Interviewer: The target is an HPr-rel-A system PqqD family peptide chaperone from Hydrogenophaga.

Target sequence: MTLAPGDPFAWVCRRTQALYLRRWPDGGVVYDAADGSLSAISPVAAELIERLLDGRPADAESLARHLLQAPPEAEDVEGVRQHLAQFEHMGFIERVSA

Starting nanobody, numbered sequentially along the chain: EVQLVESGGGLVQPGGSLTLSCAASGFTFRRYDMAWYRQAPGKKRELVAGIYILGYTNYADSVKGRFTISRDNAKNSVYLQMNSLRAEDTAVYYCAARNIWRPFSSPPDYWGQGTLVTVSS

Co-folded model of the target and the binder:
Amino acid sequence: MTLAPGDPFAWVCRRTQALYLRRWPDGGVVYDAADGSLSAISPVAAELIERLLDGRPADAESLARHLLQAPPEAEDVEGVRQHLAQFEHMGFIERVSA
Amino acid sequence: EVQLVESGGGLVQPGGSLTLSCAASGFTFRRYDMAWYRQAPGKKRELVAGIYILGYTNYADSVKGRFTISRDNAKNSVYLQMNSLRAEDTAVYYCAARNIWRPFSSPPDYWGQGTLVTVSS
Repeated sequence: MTLAPGDPFAWVCRRTQALYLRRWPDGGVVYDAADGSLSAISPVAAELIERLLDGRPADAESLARHLLQAPPEAEDVEGVRQHLAQFEHMGFIERVSA
Repeated sequence: EVQLVESGGGLVQPGGSLTLSCAASGFTFRRYDMAWYRQAPGKKRELVAGIYILGYTNYADSVKGRFTISRDNAKNSVYLQMNSLRAEDTAVYYCAARNIWRPFSSPPDYWGQGTLVTVSS
């Protein structure tokens, strides 16, 4: 199911003390202390995780705006939503009602 | 049609400077990380510098402090300022683009035709 623009919920990381991000200009890695896993991630994914690691909720449109430093288009918001879904699948973040 | 068109190559003396330009068209520029690669005769193509959509940059050790990559999203262009040029910088320089939404470690999606830089006395 594809969410319409103006997503009705936000995303939050409640595990900021268990996830460790190391970044390089060309990517990064997330270490998950709960299971010892290491996940290689793209530069865009690293920026999104770093923003979410402050523990404050954010919606897909605001994250896309942050990444682009400009008003996002629908494709940009969808790209962010795909990353957020992957992060949720990995157990890094969870959805909350906006 | 996607195009990456390099310009600014030429012959320069050691210690000289050149500015390479790459004009992009046919894709949404702000969704792409950009890079310059080079290939000298008989050598593998190597990354020279990269610039990501958030402005972060990466340089090969051999060019740090001498080369500067920049981008202009309004002009759909990326630049490479090359200072203190050396004979070993002689190569064909290629502009390359990679979509920011590609999986980690994906190769560039698009390549330019290249522009020759020759550094000799």

Designer: Every structure and effect on binding here is a computed prediction, with nothing measured.

Interviewer: Is complex formation favoured or disfavoured by p.Leu54Thr, in the binder's CDR2?

Designer: Strongly favoured in the prediction, so this becomes the running best. Binder Leu54 rests against target Glu47 and Leu67, while threonine keeps only the Glu47 contact. A small polar side chain may suit that acidic neighbour better than a purely hydrophobic one.

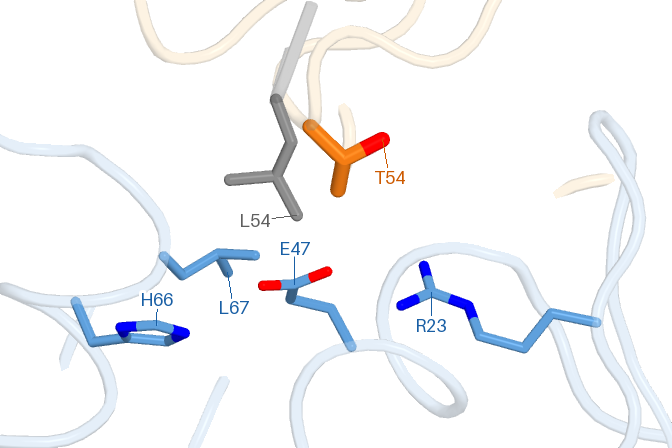
Binder p.Leu54Thr, with the old side chain gray, the new one orange, and target Arg23, Glu47, His66 and Leu67 blue. Dashes in these pictures mark polar contacts in a single prediction; some don't hold up in repeat predictions, and the text doesn't count them.

Interviewer: Does the binder bind better with p.Pro103Leu, in CDR3?

Designer: Yes, predicted binding is far better, and the mutation is carried forward. The proline has no consistent contact. With leucine the pose shifts: its side chain meets target Ala45, His83, Gln86 and Phe87, and its backbone hydrogen-bonds to target Ser42. Binder Arg102 also gains a backbone hydrogen bond to that serine, and binder Phe104 reaches target Met90, though binder Trp101 loses a hydrogen bond to target Asp76. Proline lacks a backbone NH and restricts the loop, so removing it may matter as much as adding leucine.

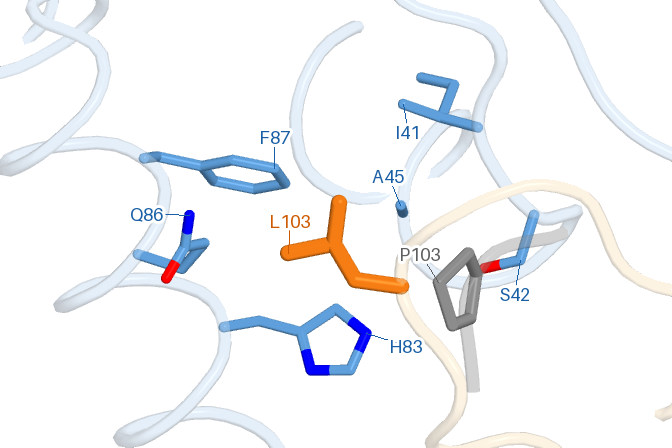
Binder p.Pro103Leu, with the old binder laid onto the new pose, near target Ser42, Ala45, His83, Gln86 and Phe87.

Interviewer: How would you characterise the effect of p.Ile100Phe, in the same loop?

Designer: Very unfavourable: modelled binding suffers badly, so isoleucine stays. Binder Ile100 lies against target Val44, whereas the variant cannot be placed on the target with confidence. The ring may be too bulky, but there are no reliable new contacts to confirm that.

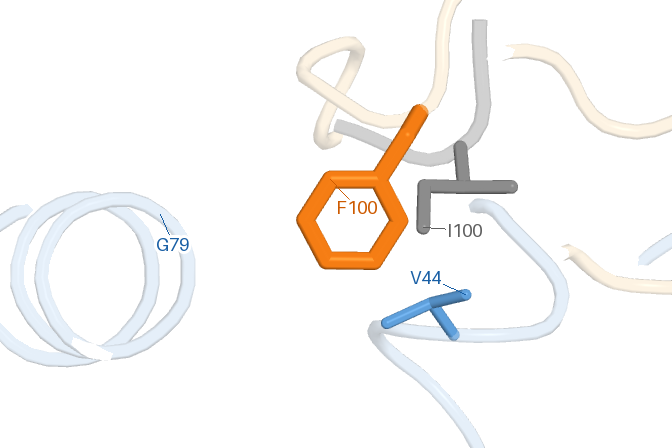
Binder p.Ile100Phe with target Val44 and Gly79.

Interviewer: If p.Trp101Asn were made next door, would binding suffer?

Designer: Yes, it is predicted to suffer greatly, and tryptophan is kept. Binder Trp101 nestles among target Val44, Leu67, Asp76, Gly79, Val80 and His83, all in helices. Asparagine only grazes Gly79 and His83, and binder Leu103 loses target Ala45. A small amide probably leaves this partly hydrophobic site unfilled.

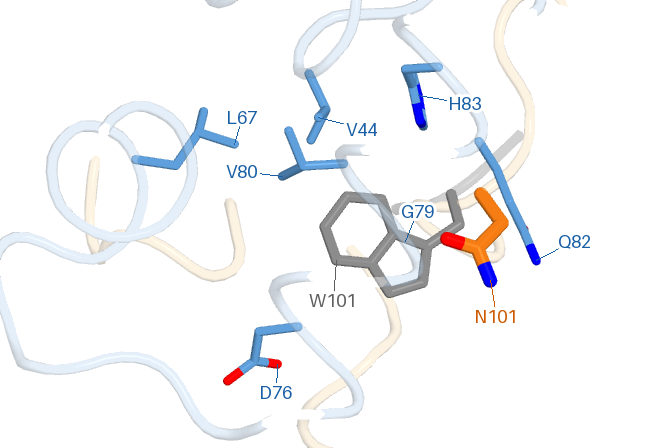
Binder p.Trp101Asn with target Val44, Leu67, Asp76, Gly79, Val80 and His83.

Interviewer: Rank p.Arg31Gly, in CDR1, against the running best. Which binds more strongly?

Designer: Neither; they look about equivalent in the prediction, and arginine stays. Binder Arg31 forms salt bridges with target Glu73, Glu75 and Asp76, while glycine makes no lasting contact. Perhaps pairing those charges only just repays the cost of taking them out of water.

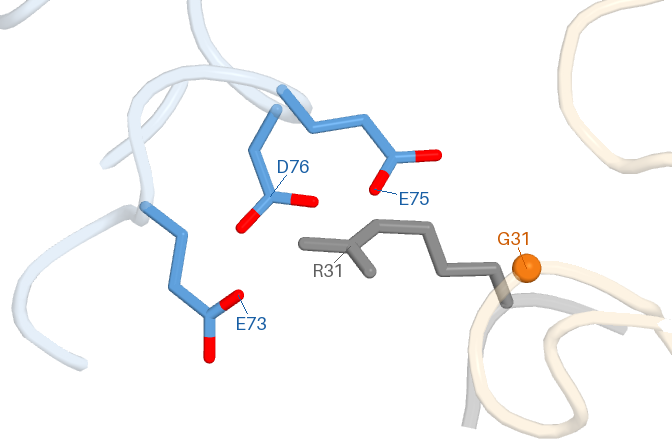
Binder p.Arg31Gly with target Glu73, Glu75 and Asp76.

Interviewer: Is complex formation favoured or disfavoured by p.Asn58His in CDR2 together with p.Trp101Thr in CDR3?

Designer: Heavily disfavoured, as computed, so neither is kept. Binder Asn58 touches target Pro25 and binder Trp101 fills its helical site, but the variant has no dependable binding position. The asparagine result at 101 makes losing tryptophan a plausible cause, although this step cannot separate the mutations.

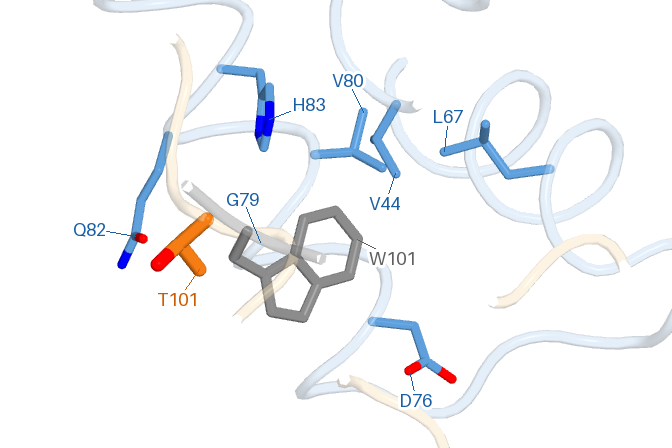
Binder p.Trp101Thr with target Val44, Leu67, Asp76, Gly79, Val80 and His83.

Interviewer: Does the binder bind better with p.Phe104Ile, in CDR3?

Designer: No, predicted binding is far worse, and phenylalanine remains. Its ring reaches target Met90, while isoleucine merely brushes target Ala40, Ile41 and Ser42. Binder Ser105 also gives up its backbone pairing with target Ala40, hydrogen-bonding to the backbone of target Asp26 instead. The shorter side chain seems unable to span the gap, which may unsettle its neighbours.

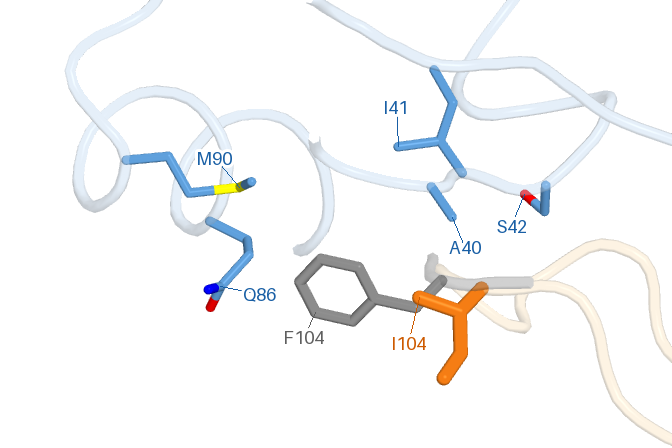
Binder p.Phe104Ile with target Ala40, Ile41, Ser42, Gln86 and Met90.

Interviewer: Characterise the effect of p.Trp101Phe on binding.

Designer: Unfavourable: expected binding falls sharply, so the running best stands. Phenylalanine still meets target Asp76, Gly79, Val80 and His83, but misses Val44 and Leu67. Being aromatic is apparently insufficient here, since it seems to take tryptophan's larger ring system to reach those hydrophobic side chains.

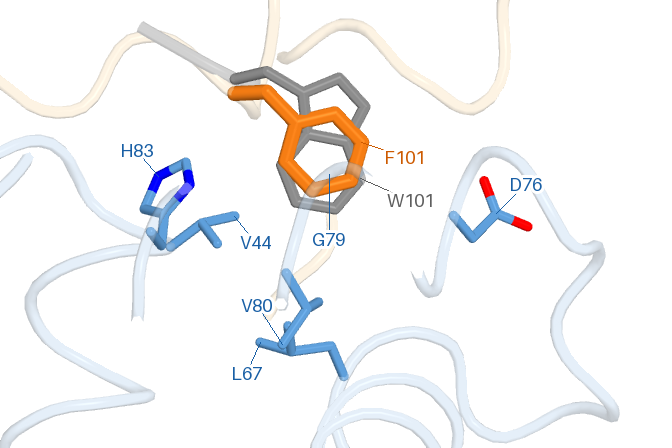
Binder p.Trp101Phe with target Val44, Leu67, Asp76, Gly79, Val80 and His83.

Interviewer: Would binding suffer with p.Trp101Arg?

Designer: Yes, severely in the prediction, and the mutation is dropped. Tryptophan's broad packing gives way to a complex with no trustworthy arrangement. Arginine is long and could in principle pair with target Asp76, but a flexible charged chain is probably a poor substitute for a wide, mostly nonpolar ring.

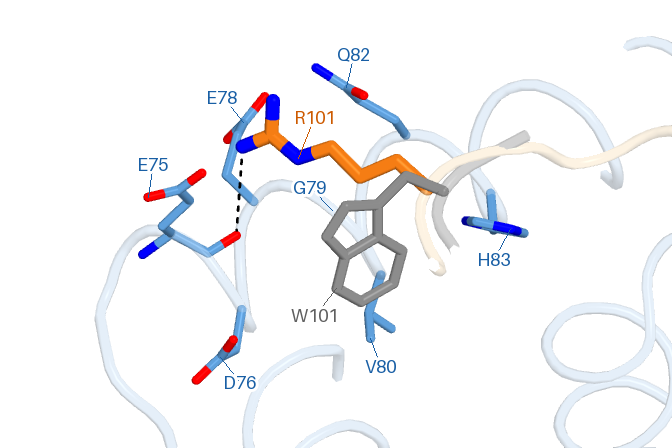
Binder p.Trp101Arg with target Glu75, Asp76, Glu78, Gly79, Val80 and His83.

Interviewer: Which binds more strongly, the running best or a variant with p.Tyr56Gln in CDR2?

Designer: The running best is predicted to, so tyrosine stays. Binder Tyr56 leans on target Pro25, whereas glutamine only skims target Arg23 and Glu47. Binder Ile53 and Arg98 pick up target Leu68 and Pro43 respectively, while binder Thr54 loses its own contact with that proline. Aromatic rings often stack well against proline, and losing the ring beside target Pro25 may explain the decline.

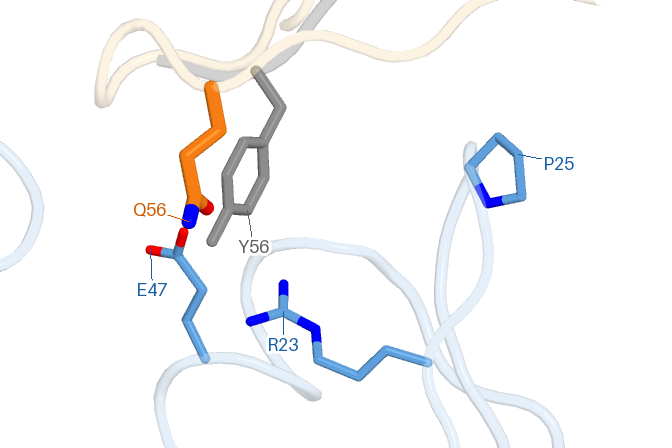
Binder p.Tyr56Gln with target Arg23, Pro25 and Glu47.

Interviewer: Do p.Tyr56Trp and p.Phe104Leu together favour or disfavour complex formation?

Designer: They disfavour it in the modelling, and neither goes forward. Binder Trp56 keeps target Pro25 and adds Arg23 and Trp24. Binder Leu104 loses target Met90 and makes only glancing contact with Ala40, Ile41 and Ser42. That resembles isoleucine at 104, but the pair does not reveal what each mutation contributes.

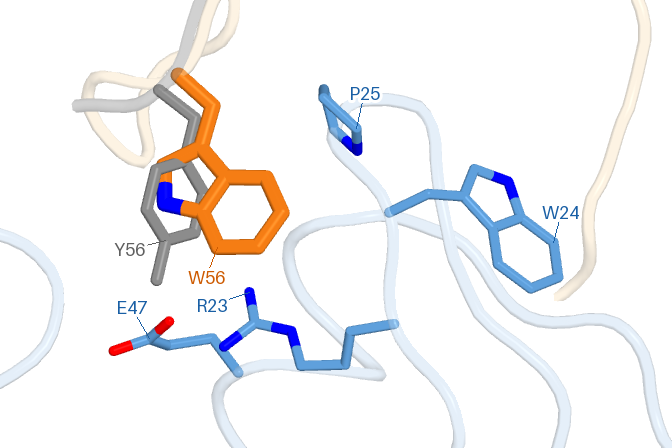
Binder p.Tyr56Trp with target Arg23, Trp24, Pro25 and Glu47.

Interviewer: Does the binder bind better with p.Arg98Leu and p.Leu103Val, both in CDR3?

Designer: Yes, predicted binding is better, and both enter the running best. Binder Arg98 hardly reaches target Pro43, and leucine there has no persistent contact. Binder Val103 retains backbone pairing with target Ser42 and packing against His83 and Gln86, but drops Ala45, Phe87 and a further hydrogen bond to Ser42. Meanwhile, binder Arg102 settles against target Ser42 and gains a backbone hydrogen bond to target His83, and binder Phe104 adds target Gln86. The loop may sit more comfortably, though neither mutation can be credited alone.

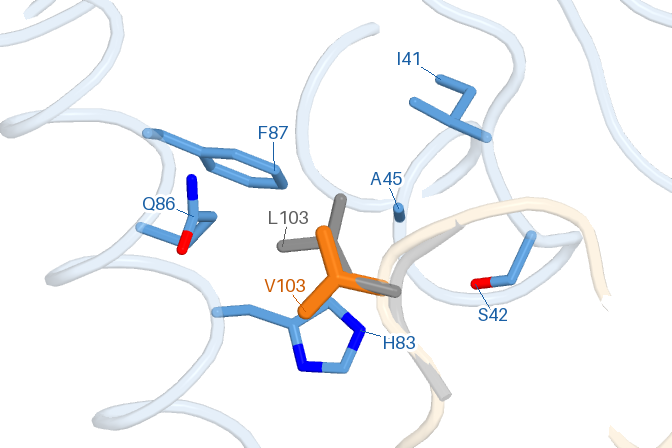
Binder p.Leu103Val with target Ser42, Ala45, His83, Gln86 and Phe87.

Interviewer: How would you characterise p.Phe104Leu by itself, on this running best?

Designer: Highly unfavourable for computed binding, so it is discarded. Phenylalanine contacts target Gln86 and Met90, but leucine lies against target Ala40 and the pose moves. The binder's CDR2 gains contacts, while its Arg30 loses salt bridges to target Glu73 and Asp76. As with isoleucine, hydrophobicity without the ring's reach appears inadequate.

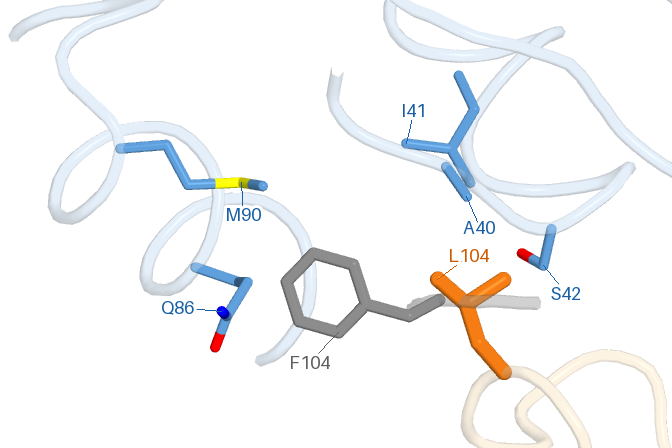
Binder p.Phe104Leu with target Ala40, Ile41, Ser42, Gln86 and Met90.

Interviewer: If p.Tyr56Phe were made, would binding suffer?

Designer: No, it is expected to hold roughly steady, and the running best keeps tyrosine. Either ring rests on target Pro25. Taken with the glutamine result, this suggests that the ring matters and the hydroxyl is dispensable.

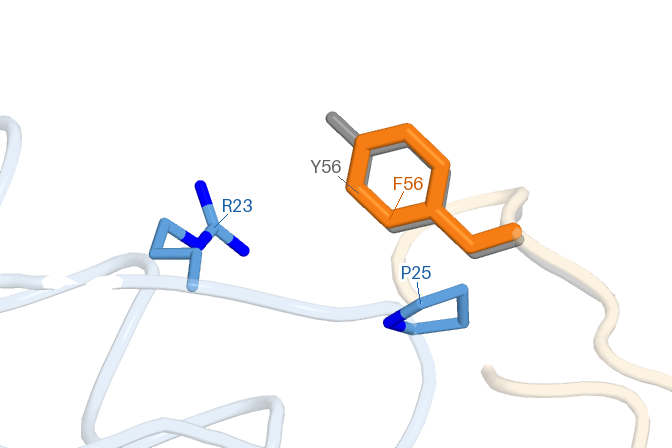
Binder p.Tyr56Phe with target Arg23 and Pro25.

Interviewer: Rank p.Asp33Ile, in CDR1, against the running best.

Designer: The running best is predicted to bind far more strongly, so aspartate remains. Binder Asp33 scarcely contacts target Pro43, yet the isoleucine variant cannot be positioned reliably. The contacts do not explain so large a loss.

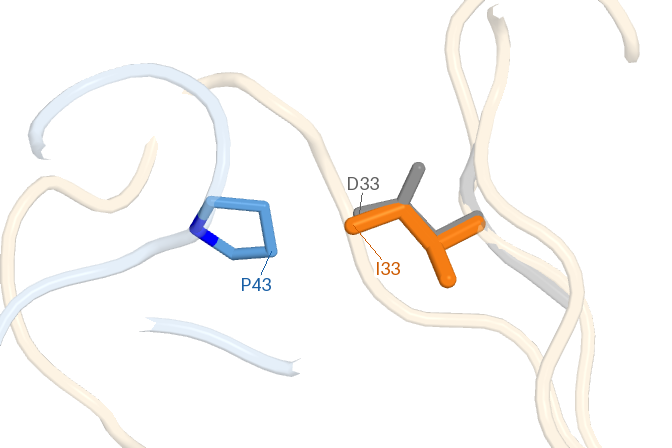
Binder p.Asp33Ile, with the variant laid onto the earlier design's pose, near target Pro43.

Interviewer: Is complex formation favoured or disfavoured by p.Phe104Trp?

Designer: Neither; predicted formation is essentially unaffected, and phenylalanine stays. Tryptophan preserves the contacts with target Gln86 and Met90 and adds Ile41. Binder Arg31 gains target Leu68, while it and binder Arg30 lose some salt bridging. Either aromatic side chain seems able to serve at 104.

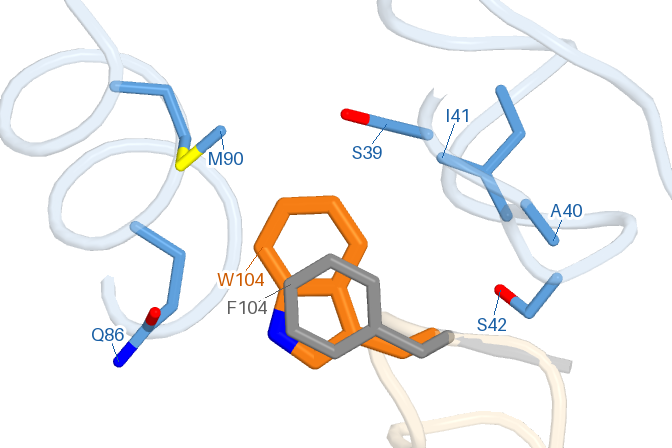
Binder p.Phe104Trp with target Ala40, Ile41, Ser42, Gln86 and Met90.

Interviewer: Which design is best overall?

Designer: The one carrying p.Leu54Thr, p.Arg98Leu and p.Pro103Val, with valine reached by way of leucine. It is predicted to bind far better than the start, and its interface is modelled with confidence.

Its sequence: EVQLVESGGGLVQPGGSLTLSCAASGFTFRRYDMAWYRQAPGKKRELVAGIYITGYTNYADSVKGRFTISRDNAKNSVYLQMNSLRAEDTAVYYCAALNIWRVFSSPPDYWGQGTLVTVSS

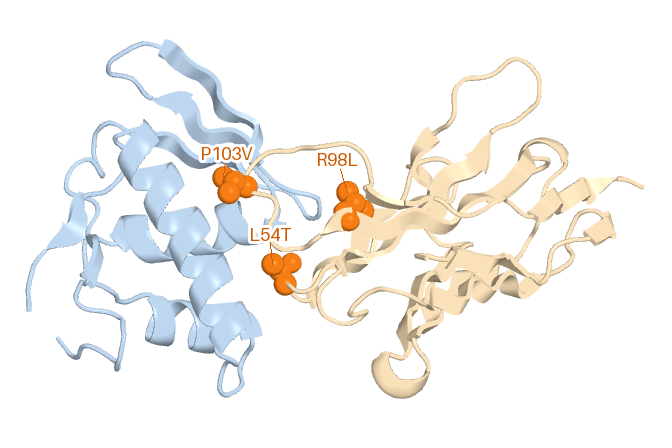
The whole final complex, with the target pale blue, the binder pale orange and side chains that differ from the start as orange spheres.

Interviewer: What does this target want from a binder?

Designer: The predictions favour an interface centred on CDR3. Binder position 101 calls for tryptophan among the target's helices, and 104 for an aromatic ring that reaches target Met90. At binder 103, they favour valine or leucine over proline, with the backbone paired to target Ser42, alongside the pairing of binder Ser105 with target Ala40. In the binder's CDR2, they prefer threonine to leucine at 54, and tyrosine or phenylalanine at 56 against target Pro25.

They argue against replacing binder Trp101, even with phenylalanine, and against leucine or isoleucine at 104, glutamine at 56, phenylalanine at 100 and isoleucine at 33. Contacts alone are an imperfect guide: binder Arg31 can lose its salt bridges at little predicted cost, while binder Asp33 appears important despite hardly meeting the target.